# Nanobody replacements against a TNase-like protein

The target is a TNase-like domain-containing protein, named for its resemblance to staphylococcal thermonuclease. The sequence used here may be one domain of a larger protein. The binding site spans several helices and nearby loops, mixing charged and hydrophobic side chains.

Target sequence: MYEYKCDITRVVDGDTVDAEIDLGFDIIFKSRIRLYGIDTPESRTSNKDEKARGKLAAKFLSDSILHADNIVVQTKLDKKGKFGRVLGVIVADDVDLNQALIDNYHAVPYTGQSKTLTAQMHQKNKEKLLELGKYEEVTD

Starting nanobody: EVQLVESGGGLVQAGGSLRLSCAASGSISKIVDMGWYRQAPGKQRVVVASIDLGGTLNYSNSVKGRFTISRDNAKNTVYLQMNSLKPEDTAVYYCWLKGFRGQEYWGQGTQVTVSS

Predicted structure:
Amino acid sequence: MYEYKCDITRVVDGDTVDAEIDLGFDIIFKSRIRLYGIDTPESRTSNKDEKARGKLAAKFLSDSILHADNIVVQTKLDKKGKFGRVLGVIVADDVDLNQALIDNYHAVPYTGQSKTLTAQMHQKNKEKLLELGKYEEVTD
Amino acid sequence: EVQLVESGGGLVQAGGSLRLSCAASGSISKIVDMGWYRQAPGKQRVVVASIDLGGTLNYSNSVKGRFTISRDNAKNTVYLQMNSLKPEDTAVYYCWLKGFRGQEYWGQGTQVTVSS
Repeated sequence: MYEYKCDITRVVDGDTVDAEIDLGFDIIFKSRIRLYGIDTPESRTSNKDEKARGKLAAKFLSDSILHADNIVVQTKLDKKGKFGRVLGVIVADDVDLNQALIDNYHAVPYTGQSKTLTAQMHQKNKEKLLELGKYEEVTD
Repeated sequence: EVQLVESGGGLVQAGGSLRLSCAASGSISKIVDMGWYRQAPGKQRVVVASIDLGGTLNYSNSVKGRFTISRDNAKNTVYLQMNSLKPEDTAVYYCWLKGFRGQEYWGQGTQVTVSS
């Protein structure tokens, strides 16, 4: 596992960003980073409820990055994922943002478990966001 | 160690205004959410207002249009401007901060009393 300074150039959704990764020696590697070990609601879906929660996840990540002075990526194994993405943990000012998304009900831990279990975890997060007043149910 | 210092409570006549402030000091991690809760005698502590890192505001229905929350991230300070106060606003008001890892920090509370 390696750690690199990086600049986040765009938040694509709650678990995906574009970055300029500083490899040292004046080498900047431009890549998309998939946030390792988590799943967020899809922000590009026709399901309005899921889309809205996906946008909340992306907003949390974007706000966290905007207010950070130093960002690093901790890469997981040396593989580029399919489609040329880096898998990693985004650390902003010593805060693990992958974990922060979980702790703030925007993501669930993801290790390849069933879609049914993953959906139940997302439902629990939705219920917590409603309780905290951070989410209002979207009606079609 | 984190300490929250609240100020601005007191006694005021109905229709009056108060401004609460709460500053965090000590070795505090970055704060995601700031807010105010209140507890009337014999009742549960309930949220009054909150503001997230990006400036998104949430208000309880009973205070919308009368109370304004704001934050100063550089000072880790949260404010509550309370206008058009009613006797039903009488409560102990608690400052509340939430860190990125779910840590919660609570103030000792400040009494707000609104006389009719």

Numbering is sequential along each chain, with no antibody scheme applied. At the start, all three of the nanobody's binding loops, or CDRs, meet the target. In CDR1, Lys30 and Asp33 form salt bridges with target Asp93 and Lys134. CDR2 lies along the target's Lys59, Asp63 and His67, while CDR3 sets Phe100 against a largely hydrophobic patch.

Each candidate makes one replacement in the parent, the best design so far. All structures and changes in binding are computed predictions, and none has been checked by measurement.

## Asp52→Glu

Asp52→Glu, in CDR2, gives a better predicted binder and becomes the parent. The aspartate forms a salt bridge with target Lys59, close to the like charge of Asp63. Glutamate, one carbon longer, keeps the bridge and also rests against target Lys134, so its reach may suit this spot. Elsewhere, binder Val47 meets target Leu132, and binder Lys98 hydrogen-bonds to the backbone of target Asp103.

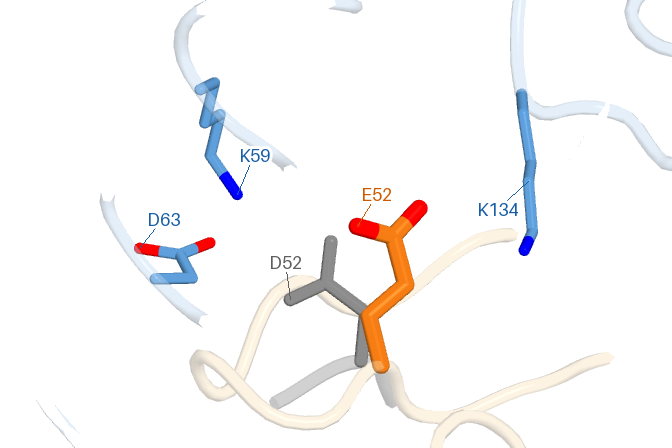
Asp52→Glu, with the old side chain in gray, the new one in orange, and target Lys59, Asp63 and Lys134 in blue. In every panel, a dashed line is a polar contact in that particular model; the text counts only contacts that most of the models share.

## Ser29→Phe

With Ser29→Phe in CDR1, predicted affinity is lower. Serine has no consistent contact with the target, whereas the new ring reaches target Val95. However, binder Glu52 loses its salt bridge to target Lys59, which may cost more than the added packing returns.

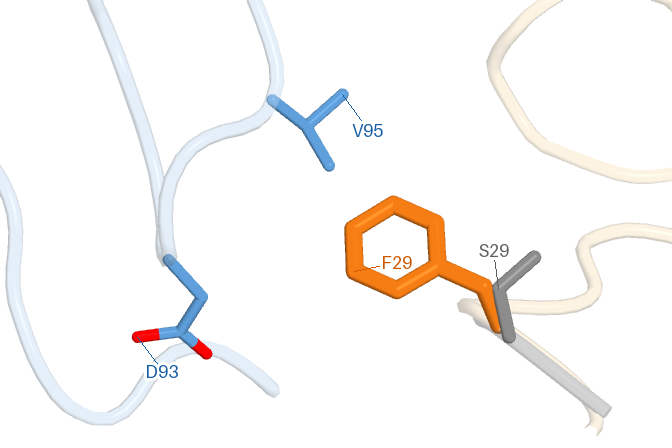
Ser29→Phe beside target Asp93 and Val95.

## Val32→Pro

The CDR1 candidate Val32→Pro is less likely to bind, by the model. Valine sits against target Phe60, which proline only grazes. Binder Lys30 gains a salt bridge to target Asp69, but binder Glu52 loses its own to Lys59. Proline's constrained backbone may be shifting how the loops meet the surface.

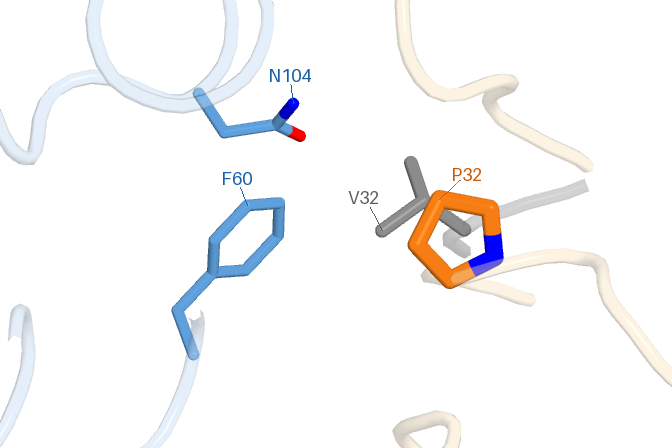
Val32→Pro with target Phe60 and Asn104.

## Leu53→Phe

Leu53→Phe, in CDR2, makes a far poorer predicted binder. Both side chains lie against target His67, but with phenylalanine the neighboring binder Glu52 no longer pairs with target Lys59. The larger, flat ring may fit only by disturbing the loop.

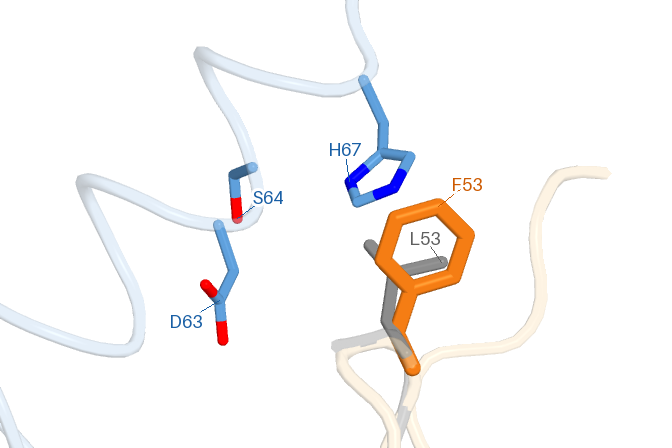
Leu53→Phe near target Asp63, Ser64 and His67.

## Glu52→Trp

After Glu52→Trp in CDR2, predicted affinity is much lower. Glutamate pairs with target Lys59 and touches Lys134, while tryptophan cannot be placed reliably. Lost charge and added bulk are plausible causes, though there are no dependable new contacts to show it.

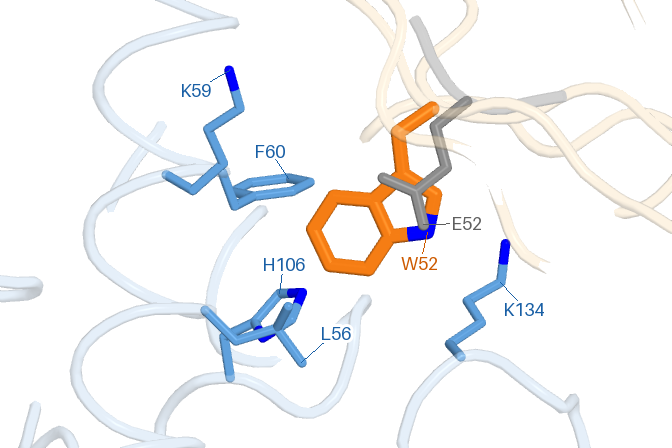
Glu52→Trp among target Leu56, Lys59, Phe60, His106 and Lys134.

## Phe100→Trp

In CDR3, Phe100→Trp yields a poorer predicted binder. Phenylalanine nestles among target Phe60, Ser64, Val95, Leu97 and Ala100. Tryptophan reaches target Ala92 but gives up Phe60 and Ala100, suggesting that its double ring matches the patch less well. Its backbone hydrogen bond to target Asn104 is one the starting design also makes.

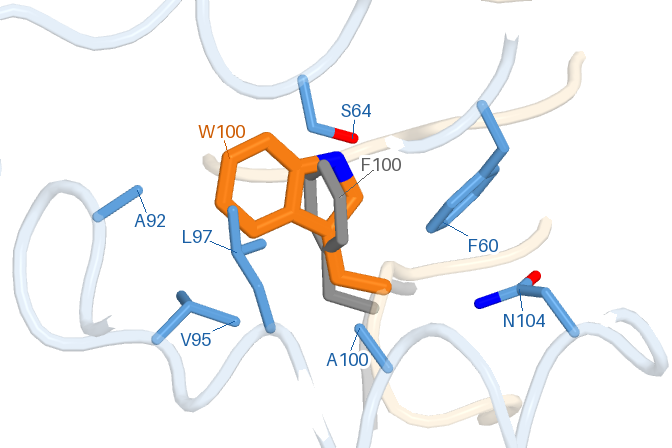
Phe100→Trp with target Phe60, Ser64, Ala92, Val95, Leu97, Ala100 and Asn104.

## Glu52→Tyr

By the model, the CDR2 candidate Glu52→Tyr is far less likely to bind. Neutral tyrosine cannot replace glutamate's salt bridge to target Lys59, and its modelled position is uncertain. Together with the tryptophan result, this suggests that a large aromatic ring is a poor substitute for an acid here.

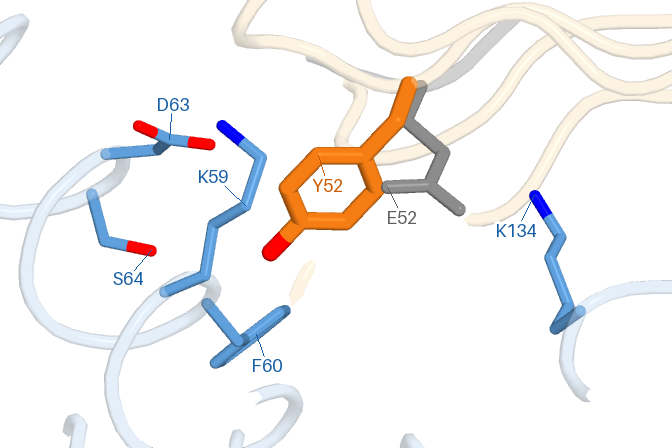
Glu52→Tyr near target Lys59, Phe60, Asp63, Ser64 and Lys134.

## Lys98→Met

With Lys98→Met in CDR3, predicted affinity is higher, and the replacement is carried forward. Lysine donates a hydrogen bond to the backbone of target Asp103. Methionine trades that for packing against target Asn104 and Tyr105, and binder Trp96 now meets target Leu132. A flexible, uncharged chain is probably easier to bury here than lysine, whose charge prefers water.

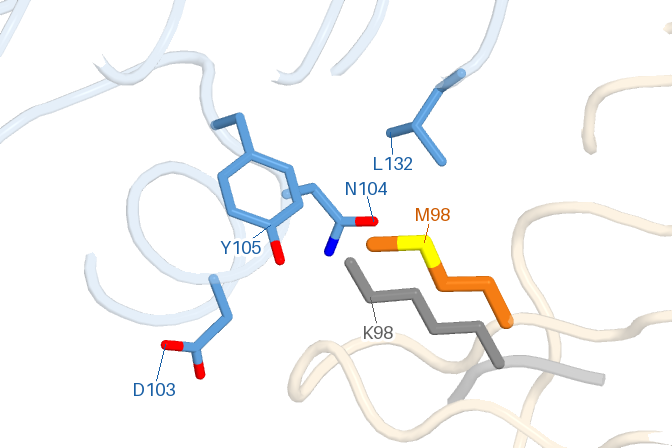
Lys98→Met with target Asp103, Asn104, Tyr105 and Leu132.

## Ser50→Asn

Ser50→Asn, in CDR2, produces a poorer predicted binder. Serine just brushes target Leu132, while asparagine hydrogen-bonds to its backbone. Packing against target Lys134 also passes from binder Glu52 to binder Asp33. These contacts do not clearly explain the decline.

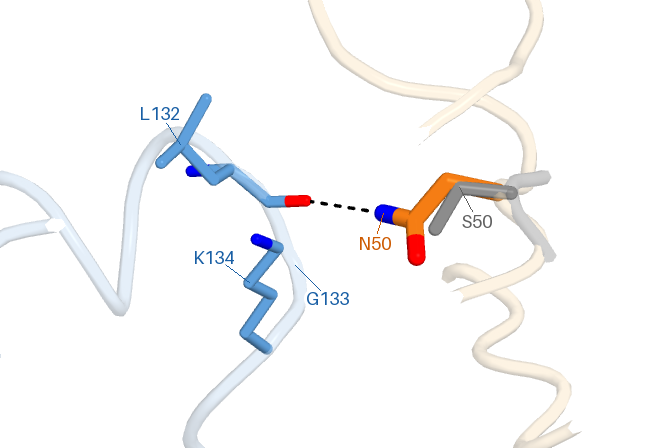
Ser50→Asn beside target Leu132, Gly133 and Lys134.

## Gly54→Asp

Gly54→Asp in CDR2 leaves predicted affinity far lower. Glycine makes only glancing contact with target Asp63 and His67, and the model finds no trustworthy placement for aspartate. Space may be tight, and a negative charge near target Asp63 could add repulsion.

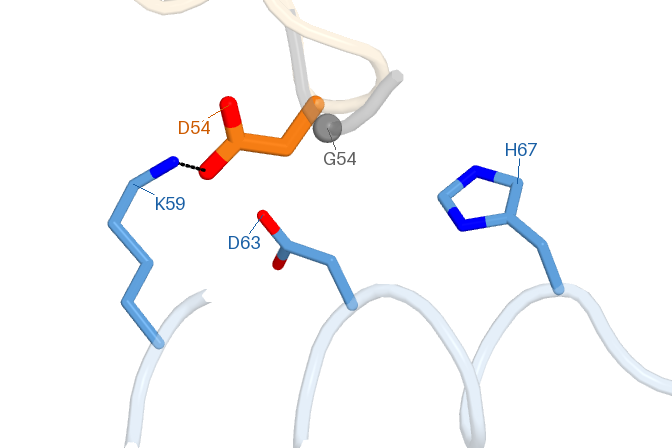
Gly54→Asp with target Lys59, Asp63 and His67.

## Asp33→Met

The CDR1 candidate Asp33→Met is more likely to bind, by the model, and takes over as parent. Aspartate forms a salt bridge with target Lys134, whereas methionine lies against both Lys134 and Leu132. Lysine has a long hydrocarbon stem, and covering it along with a leucine may be worth more than a charge pair that competes with water.

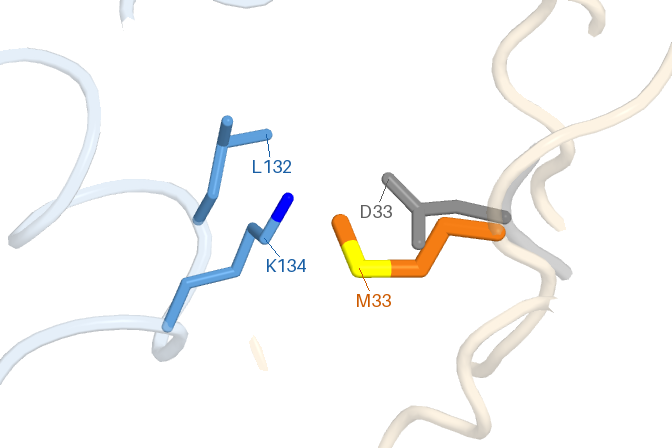
Asp33→Met beside target Leu132 and Lys134.

## Leu53→Phe in the Met33 parent

Repeated in the current parent, Leu53→Phe again makes a much poorer predicted binder. The ring keeps leucine's contact with target His67 and adds Asp63, and binder Tyr37 gains a hydrogen bond to the backbone of target Glu131. Yet binder Val47, Asn58 and Phe100 lose their packing with target Leu132, Gly133 and Leu97, respectively. Extra bulk in CDR2 seems to unsettle distant parts of the interface.

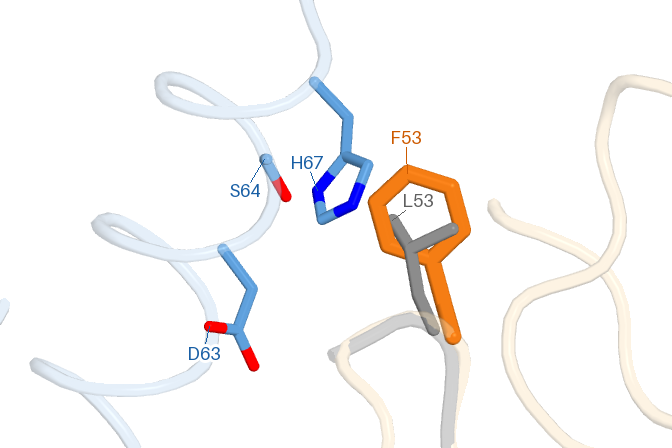
Leu53→Phe with target Asp63, Ser64 and His67.

## Gly54→Ala

For Gly54→Ala in CDR2, predicted affinity is lower. The added methyl group presses against target Asp63, which glycine only skims. Since alanine and aspartate both fare worse, the loop may need glycine's small size or backbone freedom.

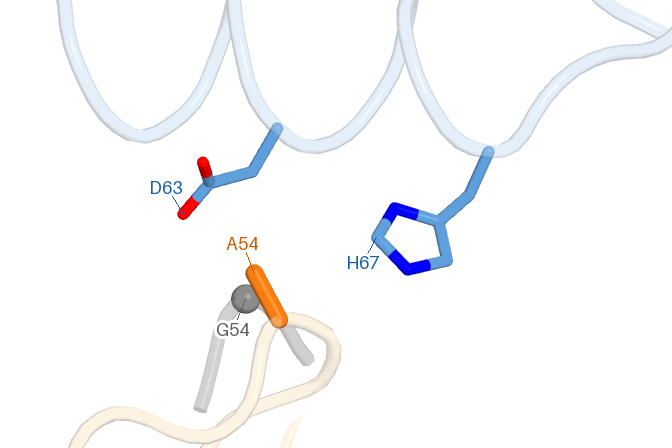
Gly54→Ala next to target Asp63 and His67.

## Glu52→Asp

Glu52→Asp restores the original CDR2 residue and gives a poorer predicted binder. In this parent, both acids pair with target Lys59 and both sit near Asp63, so the contacts do not explain the difference. Still, glutamate comes out ahead in both backgrounds, perhaps because its length allows a more relaxed salt bridge.

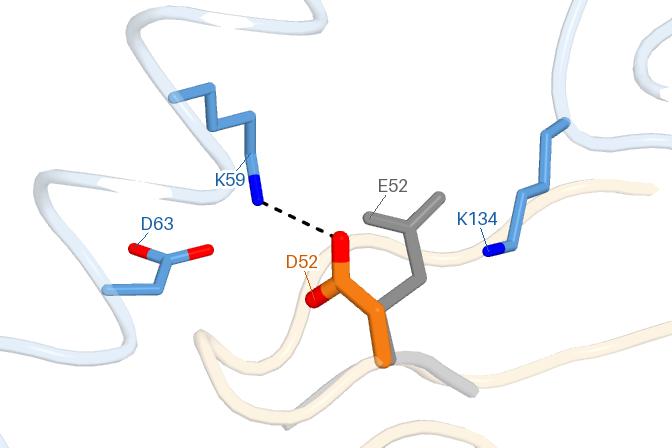
Glu52→Asp with target Lys59, Asp63 and Lys134.

## Gly102→Ala

With Gly102→Ala in CDR3, the model rates the nanobody less likely to bind. Glycine lightly touches target Asp103 and Asn104. Alanine settles against Asp103, but binder Met98 loses contact with target Asn104 and Tyr105. The small local gain apparently displaces more useful packing.

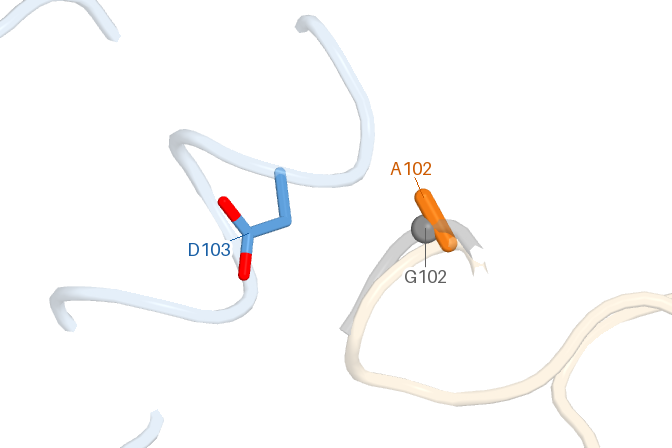
Gly102→Ala beside target Asp103.

## Asn58→Ser

The CDR2 replacement Asn58→Ser brings much lower predicted affinity. Asparagine rests on target Gly133, which the shorter serine hardly reaches, and binder Phe100 also loses contact with target Leu97. Glycine offers no side chain to meet halfway, so asparagine's length may matter.

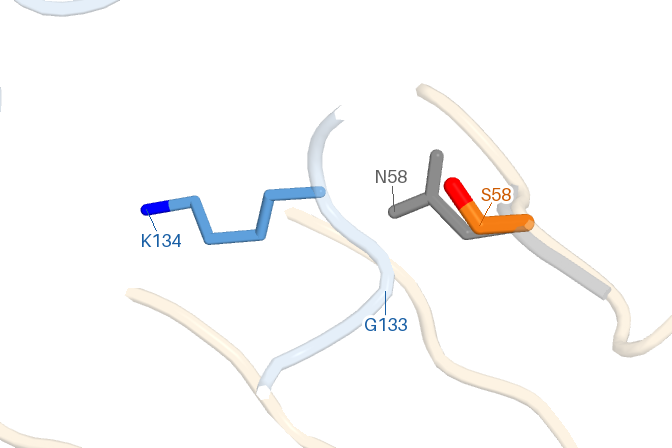
Asn58→Ser near target Gly133 and Lys134.

## Phe100→Tyr

Phe100→Tyr in CDR3 leaves predicted affinity about the same, and the parent keeps phenylalanine. Tyrosine preserves the ring's packing and the backbone hydrogen bond to target Asn104. It adds a hydrogen bond to target Ser64, while binder Lys30 meets target Val95. The new bond may only repay the cost of taking the hydroxyl out of water.

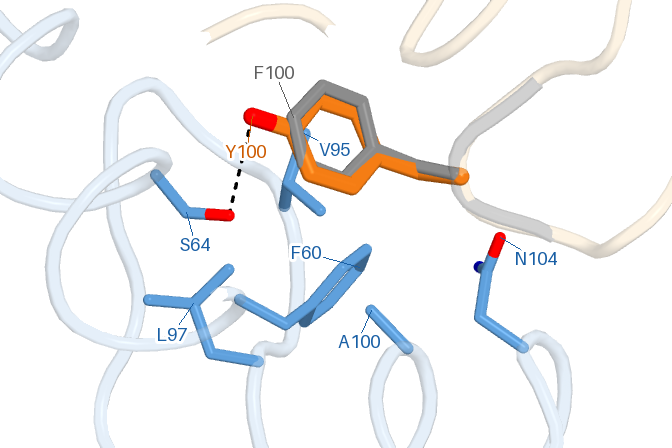
Phe100→Tyr among target Phe60, Ser64, Val95, Leu97, Ala100 and Asn104.

## Met33→Trp

The candidate with Met33→Trp in CDR1 is a far poorer predicted binder. Methionine fits against target Leu132 and Lys134, but the model cannot settle on a position for tryptophan. A broad, rigid ring may be too much for a space that suits a flexible chain.

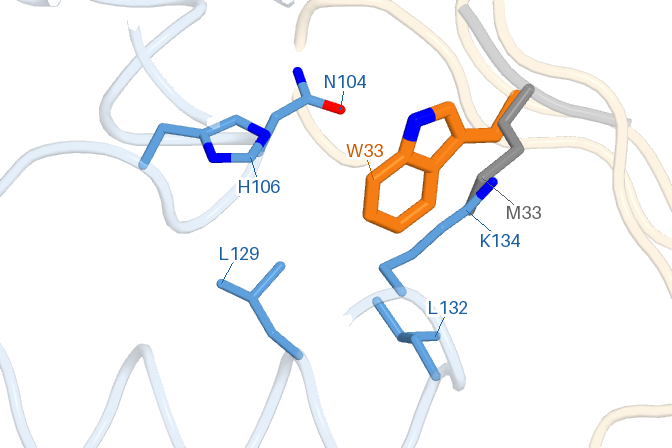
Met33→Trp with target Asn104, His106, Leu129, Leu132 and Lys134.

## The resulting nanobody

The best design overall is Asp33→Met/Asp52→Glu/Lys98→Met. It is a far better predicted binder than the starting nanobody, and its interface is modelled with confidence.

Final sequence: EVQLVESGGGLVQAGGSLRLSCAASGSISKIVMMGWYRQAPGKQRVVVASIELGGTLNYSNSVKGRFTISRDNAKNTVYLQMNSLKPEDTAVYYCWLMGFRGQEYWGQGTQVTVSS

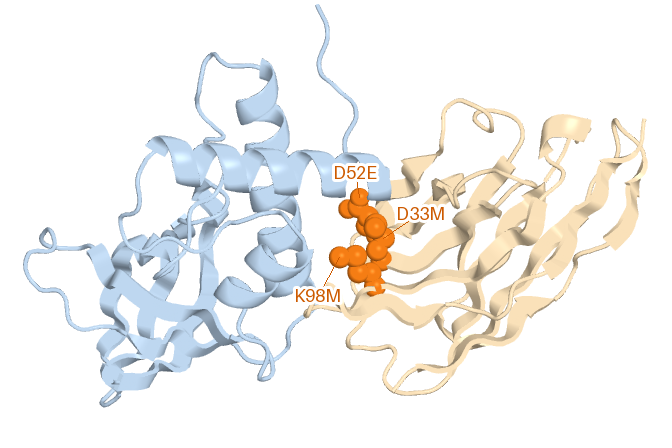
The final complex, with the target in pale blue, the binder in pale orange, and the side chains that differ from the start as orange spheres.

## What this target wants from a binder

The predictions favor flexible hydrophobic side chains around target Leu132. Binder Met33 and Met98 join Val47 and Trp96 there, with Met33 also covering target Lys134 and Met98 reaching target Asn104 and Tyr105. The patch around target Phe60, Val95 and Leu97 prefers a single aromatic ring, phenylalanine or tyrosine, at binder position 100. Binder Val32 adds packing against Phe60.

In CDR2, they favor glutamate at 52 to pair with target Lys59, leucine at 53 against target His67, glycine at 54 beside target Asp63, and asparagine at 58 over target Gly133. Binder Thr56 hydrogen-bonds to target Lys59 and framework Lys64 pairs with target Glu136, though no candidate tests either.

The predictions argue against large rings at binder positions 33, 52 and 53, an acid at 54, and shortening Asn58 to serine. Smaller penalties follow phenylalanine at 29, proline at 32, asparagine at 50, tryptophan at 100, and alanine at 54 or 102. Several of these add a contact while another is lost elsewhere, so judge each replacement by the whole modelled interface.